Interviewer: Our antibody Fv covers a patch of strands and neighbouring loops on a PaaI family thioesterase from Oceanospirillaceae.

The target sequence is: MKIERVSEGEAVLTMPFFEEYAQGAGLMHGGALTALADTAVAMAIKSVLPEGTHFGTIALESRFLSAVRQGWVTAQANVISREGRDLVGHATVFDDQQQPVIEFESRFRVARRQNHQSV

The starting design is: VH: EVTLKESGPALVKPTQTLTLTCTFSGFSLSTDRGAVGWIRQPPGKALEWLANIYYDDKKYYNPSLKNRLTISKDTSKNQVVLTMTNMDPVDTATYYCARLRPFTFSVWGQGTMVTVSS VL: DIQMTQSPSSLSASVGDRVTITCLASEDIPYALAWYQQKPGKAPKLLIYAAVILRSGVPSRFSGSGSGTDYTLTISSLQPEDFATYYCQQQFTGIKTFGGGTKVEIK

Predicted structure:
């Protein structure tokens, strides 16, 4: 995966088709496409949180729209909303013809920081 | 370039309903999964948030004004509409619409002054 | 909803002064805070988000700090164009709350 851009709740990542990740019909594996989208959303989330903030995925949904047989894919991710410690991000993955292949949404939870006051 | 512009009446009589339209460009509620909010400011006073609407029609309202506010969108026209019932002279303010991205008002319209008087 | 208490309500300062503005949240909003600048007759402009992240194009003399409930906007060396009203806003929940504003005036 290659990071093309990350700023202000937006991230763009690219990934080439690798044969070792191809499924039996010669198509790019849905799990690899989902991993690209999830990473892109995580990078977008990171860009709107202070450095060193810990957060984790609590739910995700990937909607597969079309197959990828070769070339490169691009994930374009944005942070959508926040409610308390919960953040929502979205990504669309495009093939090298700019056709959407995945619509992806995930929810992240910012870790509660434990602070110990000196006694 | 993201821009927003407020439109609506400059003068409203007490008890009437105010309808304001925000027309925006440079982003789409559907393709960008965007959000738009309304904020007002009485002359010489602080900013007061009114309402937000998201691409998926999720809505948030200022609790003190909830019974008077309705927010809606027309995604195909790039428009968001705010309706406020039972206007009163204390509601005299500049009304702004702004892009909410991701959690802050990143780009604001120029504002429209609404005067409520007889 | 989360109340934001901003202080001072106004201050007078000279060009070159260090200016500090405080915002207090009624509950913990870890870094979920924005700062805006508003000049007379103009719409507000976003300066800082996530309490500490400077928006692109904003001069480096502006900085944000704080955590939990206590947040601060600092202008390290006040310039003539910085005389304005500043607002904090919590970005923690779907219901948005602004501070009361701080007017920075020329001394």
């Amino acid at each position: 995966m290659k990071i093309e851009r990350v700023s202000e709740g937006e991230a763009v990542l690219t990934m080439p088709f690798f044969e070792e990740y191809a499924q039996g019909a010669g198509l790019m594996h849905g799990g690899a496409l989902t991993a690209l989208a999830d990473t892109a959303v995580a990078m977008a989330i990171k860009s709107v949180l202070p450095e060193g903030t810990h957060f984790g995925t609590i739910a995700l949904e990937s909607r597969f729209l079309s197959a990828v047989r070769q070339g490169w894919v691009t994930a374009q991710a944005n942070v959508i909303s926040r409610e308390g410690r919960d953040l929502v991000g979205h990504a669309t993955v495009f093939d090298d013809q700019q056709q959407p292949v995945i619509e992806f949404e995930s929810r992240f939870r910012v870790a509660r920081r434990q602070n110990h006051q000196s006694v | 370039e993201v821009t927003l512009k407020e439109s609506g009446p400059a003068l409203v009589k007490p008890t009437q309903t105010l309808t304001l339209t925000c027309t925006f460009s440079g982003f789409s509620l559907s393709t960008d999964r965007g959000a738009v909010g309304w904020i007002r400011q009485p002359p010489g006073k602080a900013l007061e948030w009114l309402a937000n609407i998201y691409y998926d029609d999720k809505k948030y309202y200022n609790p003190s004004l909830k019974n008077r506010l309705t927010i809606s969108k027309d995604t195909s026209k790039n428009q968001v509409v705010l309706t406020m019932t039972n206007m009163d002279p204390v509601d005299t303010a500049t009304y702004y619409c702004a892009r909410l991205r991701p959690f802050t008002f990143s780009v604001w319209g120029q504002g429209t002054m609404v005067t409520v008087s007889s | 909803d989360i109340q934001m208490t901003q202080s001072p309500s106004s201050l007078s300062a000279s060009v070159g002064d260090r200016v500090t503005i405080t915002c207090l949240a009624s509950e913990d909003i870890p870094y979920a805070l924005a700062w805006y600048q508003q000049k007379p007759g103009k719409a507000p402009k976003l300066l800082i988000y996530a309490a500490v992240i400077l928006r692109s194009g904003v001069p480096s003399r502006f900085s944000g700090s704080g955590s939990g409930t206590d947040y601060t906007l600092t202008i390290s060396s006040l310039q003539p164009e910085d005389f304005a009203t500043y607002y904090c806003q919590q970005q923690f929940t779907g219901i948005k709350t602004f501070g009361g504003g701080t007017k920075v005036e020329i001394k």

What is that surface like?

Designer: It has nonpolar residues such as Val48, Val79 and Ile80, along with charged ones such as Glu8, Glu10 and Arg82. Every structure and outcome here is computed, and none is measured. Binder residues carry a VH or VL label, and numbering is sequential along each chain.

Interviewer: The starting design is our first reference. What does VL Tyr31Phe do?

Designer: This CDR-L1 tyrosine rests against target Pro50 and Arg113. Predicted affinity is about the same, so the reference stays. Phenylalanine keeps the Pro50 contact and loses Arg113, which suggests the hydroxyl adds little.

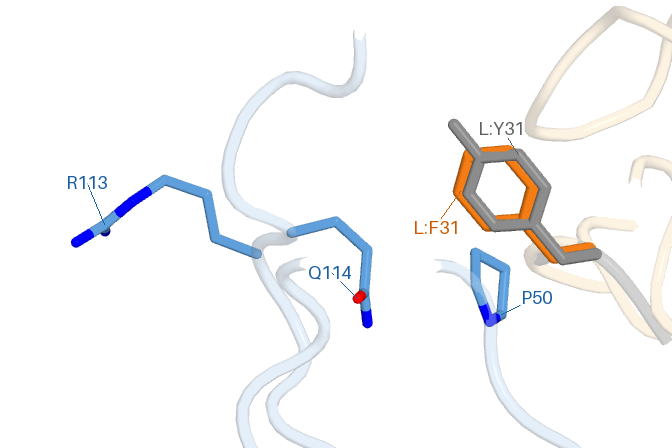
VL Tyr31Phe, with the old side chain gray, the new one orange, and target Pro50, Arg113 and Gln114 blue. Only one of the repeated predictions is pictured each time, with dashes for its possible hydrogen bonds; the text follows the consensus of the predictions, so the two can differ.

Interviewer: And VH Tyr60Lys?

Designer: The tyrosine, in CDR-H2, only grazes target Glu83. The mutation is computed to be neutral and is dropped. Lysine also just brushes Glu83, forming no salt bridge, while VL Ala50 gains contact with target Leu49.

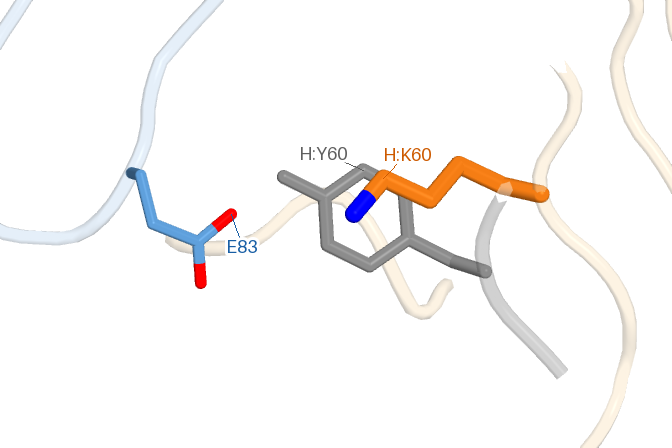
VH Tyr60Lys beside target Glu83.

Interviewer: What about VL Arg55Tyr?

Designer: This CDR-L2 arginine forms a salt bridge with target Glu8. The variant is less likely to bind, by the model, so arginine stays. No reliable pose emerges, and the lost charge pairing is only a possible explanation.

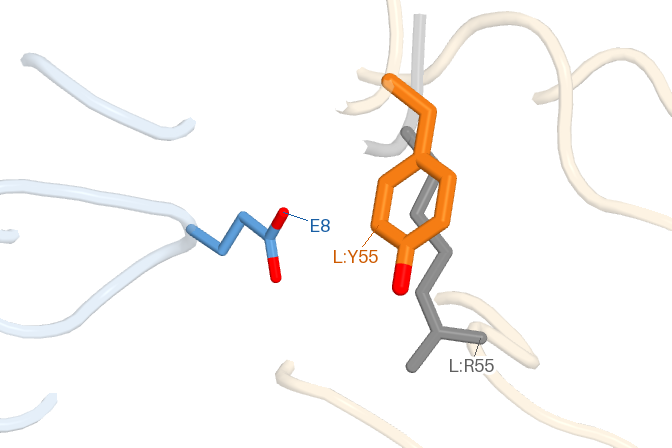
VL Arg55Tyr with target Glu8.

Interviewer: How does VH Phe103Tyr fare?

Designer: The CDR-H3 phenylalanine lies against target Val48, Val79, Ser81, Arg82 and Leu87. Predicted affinity decreases, and the reference stands. The variant cannot be placed with confidence, but a hydroxyl may be too bulky or too polar for this partly nonpolar site.

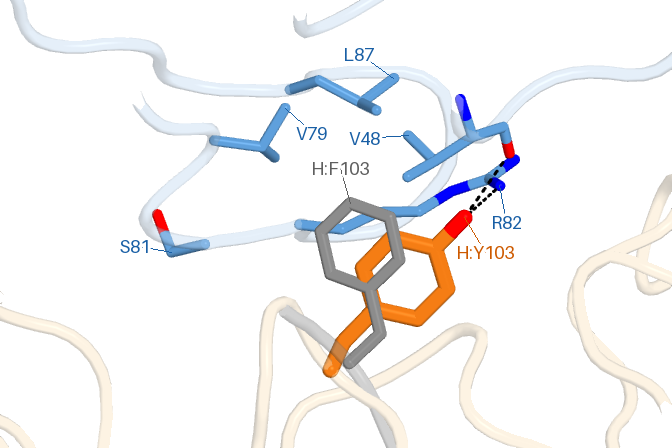
VH Phe103Tyr among target Val48, Val79, Ser81, Arg82 and Leu87.

Interviewer: And VH Phe103Leu, at the same position?

Designer: It replaces the same ring, with the same neighbours. Predicted affinity increases, making this the reference. Leucine keeps target Val79, Ser81 and Arg82 while giving up Val48 and Leu87, and VH Pro102 now meets target Glu8. Taken with the tyrosine result, this suggests a smaller nonpolar side chain fits more easily.

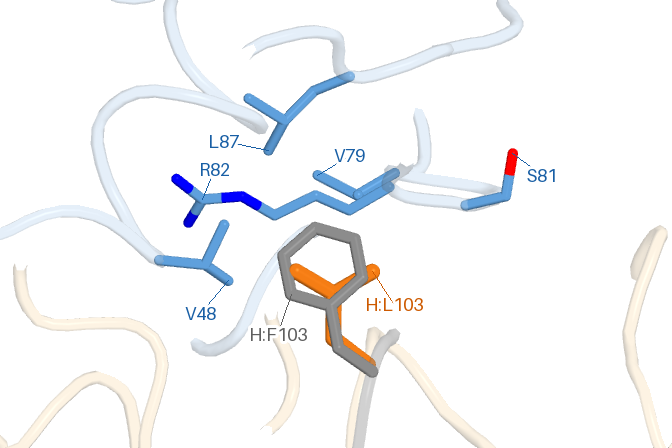
VH Phe103Leu among target Val48, Val79, Ser81, Arg82 and Leu87.

Interviewer: What happens with VL Gly94Gln?

Designer: The backbone of this CDR-L3 glycine hydrogen-bonds to target Glu83. The mutation is computed to be favorable and is carried forward. Glutamine keeps that bond and adds one to the backbone of target Arg82, which may explain the gain, even though the salt bridge between VL Arg55 and target Glu8 disappears.

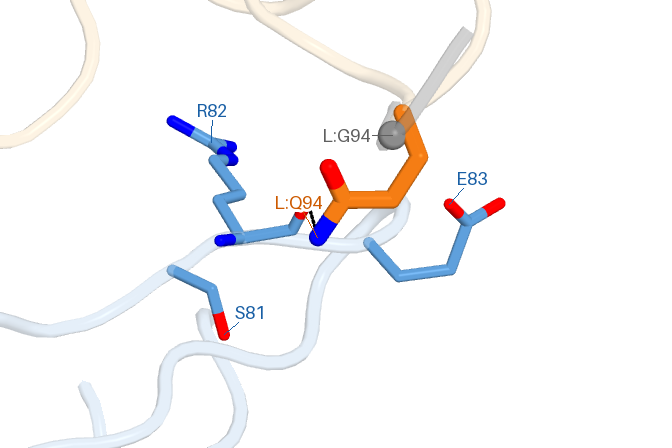
VL Gly94Gln beside target Ser81, Arg82 and Glu83.

Interviewer: How does VL Tyr31Phe behave on this reference?

Designer: Here the tyrosine leans on target Pro50. Predicted affinity hardly moves, and tyrosine stays. Phenylalanine makes the same contact, so the ring seems sufficient.

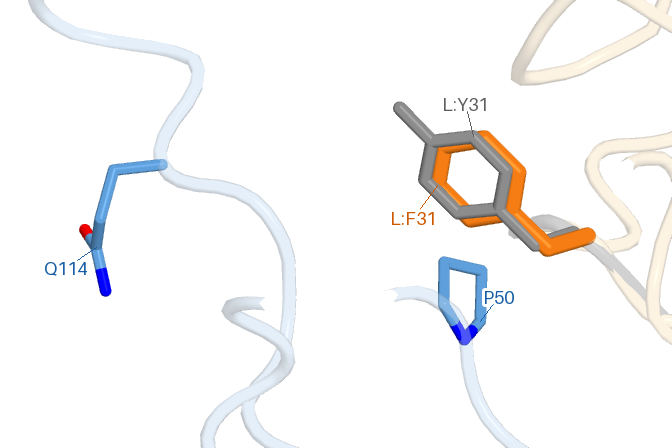
VL Tyr31Phe with target Pro50 and Gln114.

Interviewer: What does the round with VH Tyr54Leu show?

Designer: This CDR-H2 tyrosine covers target Ile80 and Ser81. By the model, the variant is far less likely to bind, and it is discarded. Leucine merely skims Ser81. VL Gln94 also loses its bond to target Arg82, while VH Arg101 gains one to target Asn78. Leucine probably lacks the reach and flat face to cover this strand.

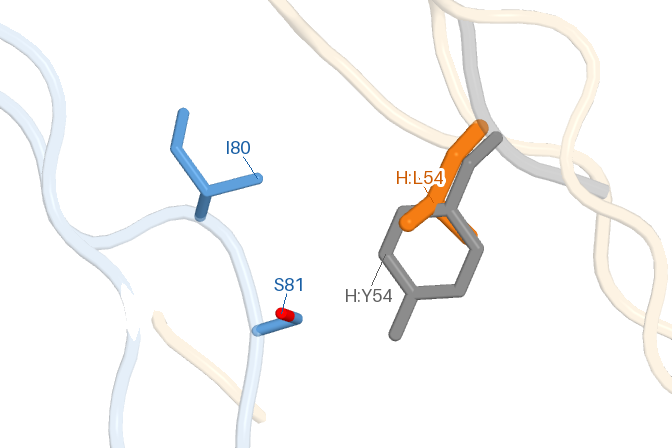
VH Tyr54Leu against target Ile80 and Ser81.

Interviewer: And VH Pro102Gly?

Designer: The proline, in CDR-H3, sits against target Glu8 and Val79. Predicted affinity increases, and the variant becomes the reference. Glycine only lightly touches target Glu8, Gly9, Val48 and Val79. VL Arg55 settles against Glu8 and regains its salt bridge, but VL Gln94 loses its bond to target Arg82, and VH Lys58 nears the like-charged target Arg107. These mixed changes give no clear explanation, though a more flexible loop may help.

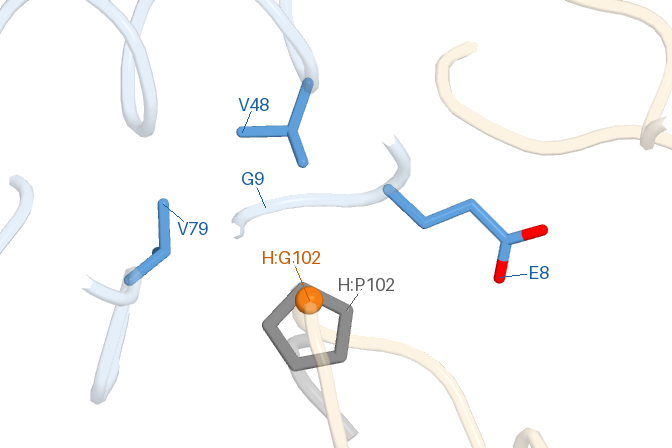
VH Pro102Gly near target Glu8, Gly9, Val48 and Val79.

Interviewer: With that glycine in place, what does VL Tyr31Phe do?

Designer: The tyrosine still contacts target Pro50. The variant is about as likely to bind, by the model, and is not kept. Phenylalanine holds Pro50, again suggesting the hydroxyl is dispensable, and VH Lys58 is no longer close to target Arg107.

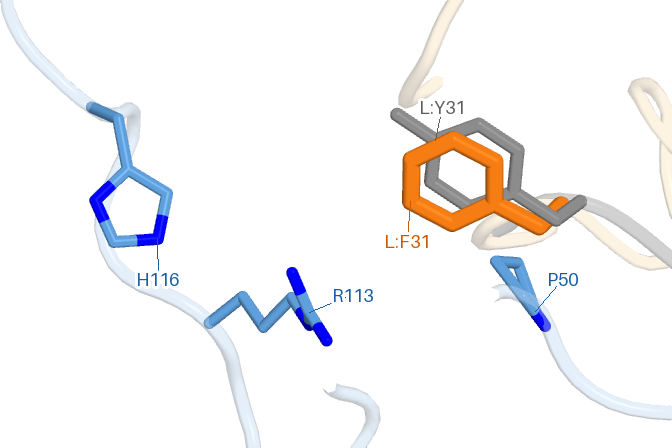
VL Tyr31Phe with target Pro50, Arg113 and His116.

Interviewer: What about VL Ala50Lys?

Designer: This CDR-L2 alanine is in slight contact with target Val48, Leu49 and Pro50. The mutation is computed to be strongly unfavorable, so alanine stays. There is no trustworthy pose to inspect, but a long, charged side chain plausibly has no room against that nonpolar stretch.

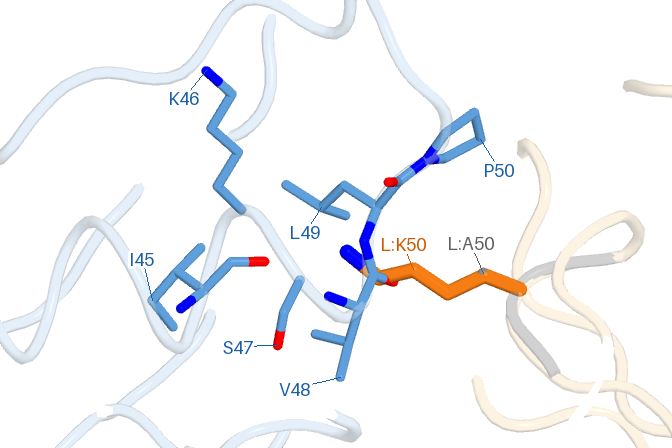
VL Ala50Lys laid onto the earlier design's pose, beside target Ile45 through Pro50.

Interviewer: How does VL Pro30Asp turn out?

Designer: The CDR-L1 proline just reaches target Arg82. The variant is more likely to bind, by the model, and takes over as the reference. Aspartate forms salt bridges with target Arg82, Arg85 and Arg113, and also lies against Arg85. VL Asp28 now pairs with Arg85 too, and VL Tyr31 contacts Arg113. The likely reason is that a negative charge complements this cluster of arginines.

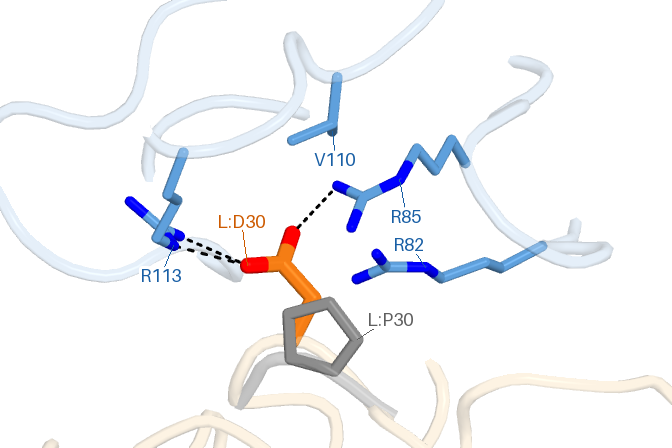
VL Pro30Asp with target Arg82, Arg85, Val110 and Arg113.

Interviewer: And VH Arg99Leu?

Designer: This CDR-H3 arginine makes marginal contact with target Glu10. Predicted affinity is essentially unchanged, as is our choice of reference. Leucine has no lasting target contact. VH Arg101 loses its salt bridge to target Glu8 but also moves clear of the like-charged target Arg5, and the backbone of VH Arg33 bonds to target Asn78. These shifts may cancel out.

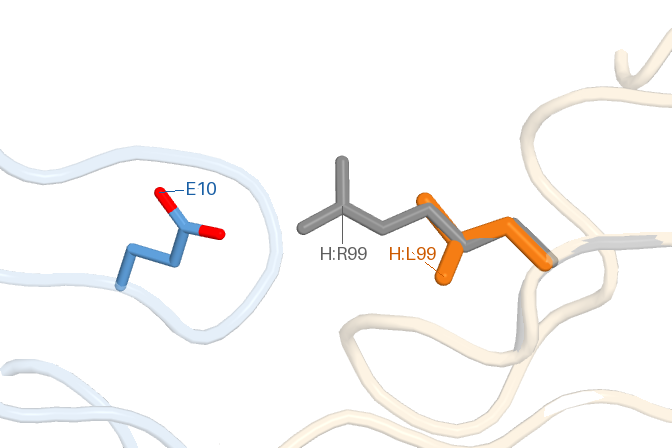
VH Arg99Leu near target Glu10.

Interviewer: What does VL Gln91Asn do?

Designer: The glutamine, in CDR-L3, grazes target Arg82. The mutation is computed to be neutral and is left out. Asparagine touches Arg82 just as lightly, so the position seems to contribute little directly. Elsewhere, VL Tyr49 gains contact with target Val48, while target Arg85 loses its salt bridge with VL Asp28 and its packing with VL Asp30.

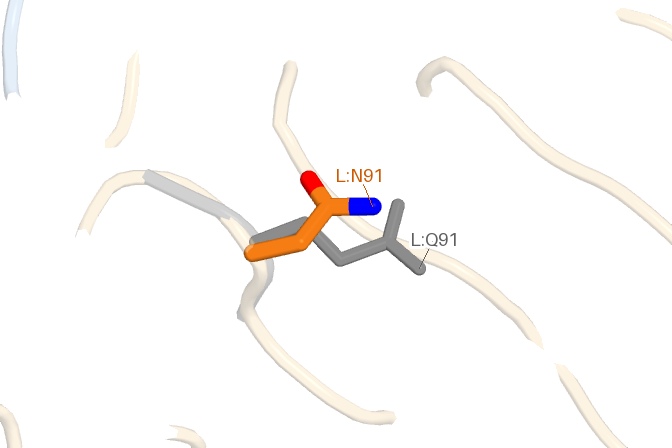
VL Gln91Asn, with no target residue close enough to be drawn.

Interviewer: Which design comes out best overall?

Designer: The one carrying VH Pro102Gly, VH Phe103Leu, VL Pro30Asp and VL Gly94Gln. By the model, it is far more likely to bind than the start, and its interface is predicted with confidence.

Its sequence is: VH: EVTLKESGPALVKPTQTLTLTCTFSGFSLSTDRGAVGWIRQPPGKALEWLANIYYDDKKYYNPSLKNRLTISKDTSKNQVVLTMTNMDPVDTATYYCARLRGLTFSVWGQGTMVTVSS VL: DIQMTQSPSSLSASVGDRVTITCLASEDIDYALAWYQQKPGKAPKLLIYAAVILRSGVPSRFSGSGSGTDYTLTISSLQPEDFATYYCQQQFTQIKTFGGGTKVEIK

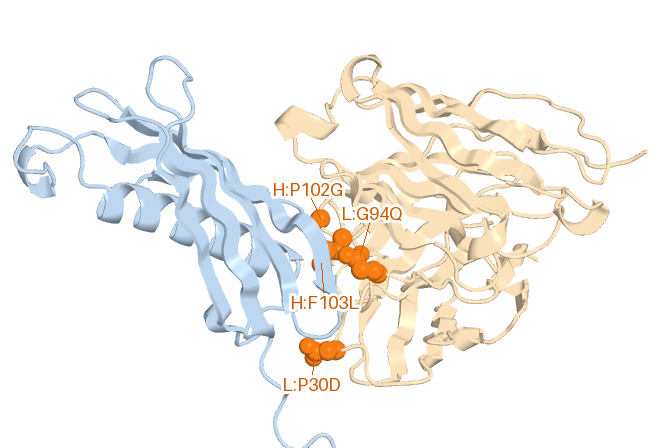
The whole final complex, with the target pale blue, the binder pale orange, and side chains that differ from the start as orange spheres.

Interviewer: So what does this target want from a binder?

Designer: The predictions favor an acidic residue at VL 30, facing target Arg82, Arg85 and Arg113. They prefer leucine to either aromatic residue tried at VH 103, against target Val48 and Val79, with glycine beside it at VH 102. They also favor tyrosine at VH 54 over target Ile80 and Ser81, and glutamine at VL 94, although its added hydrogen bond does not persist.

In the final model, VL Arg55 pairs with target Glu8, VH Arg101 with Glu8 and Glu10, and VH Arg33 with Glu103, while VL Phe92 rests on target Arg82 and Gly84. Of these, only VL Arg55 is probed by a mutation. Either tyrosine or phenylalanine serves at VL 31.

The predictions argue against a long, charged side chain at VL 50, leucine in place of the ring at VH 54, and tyrosine at VH 103 or VL 55.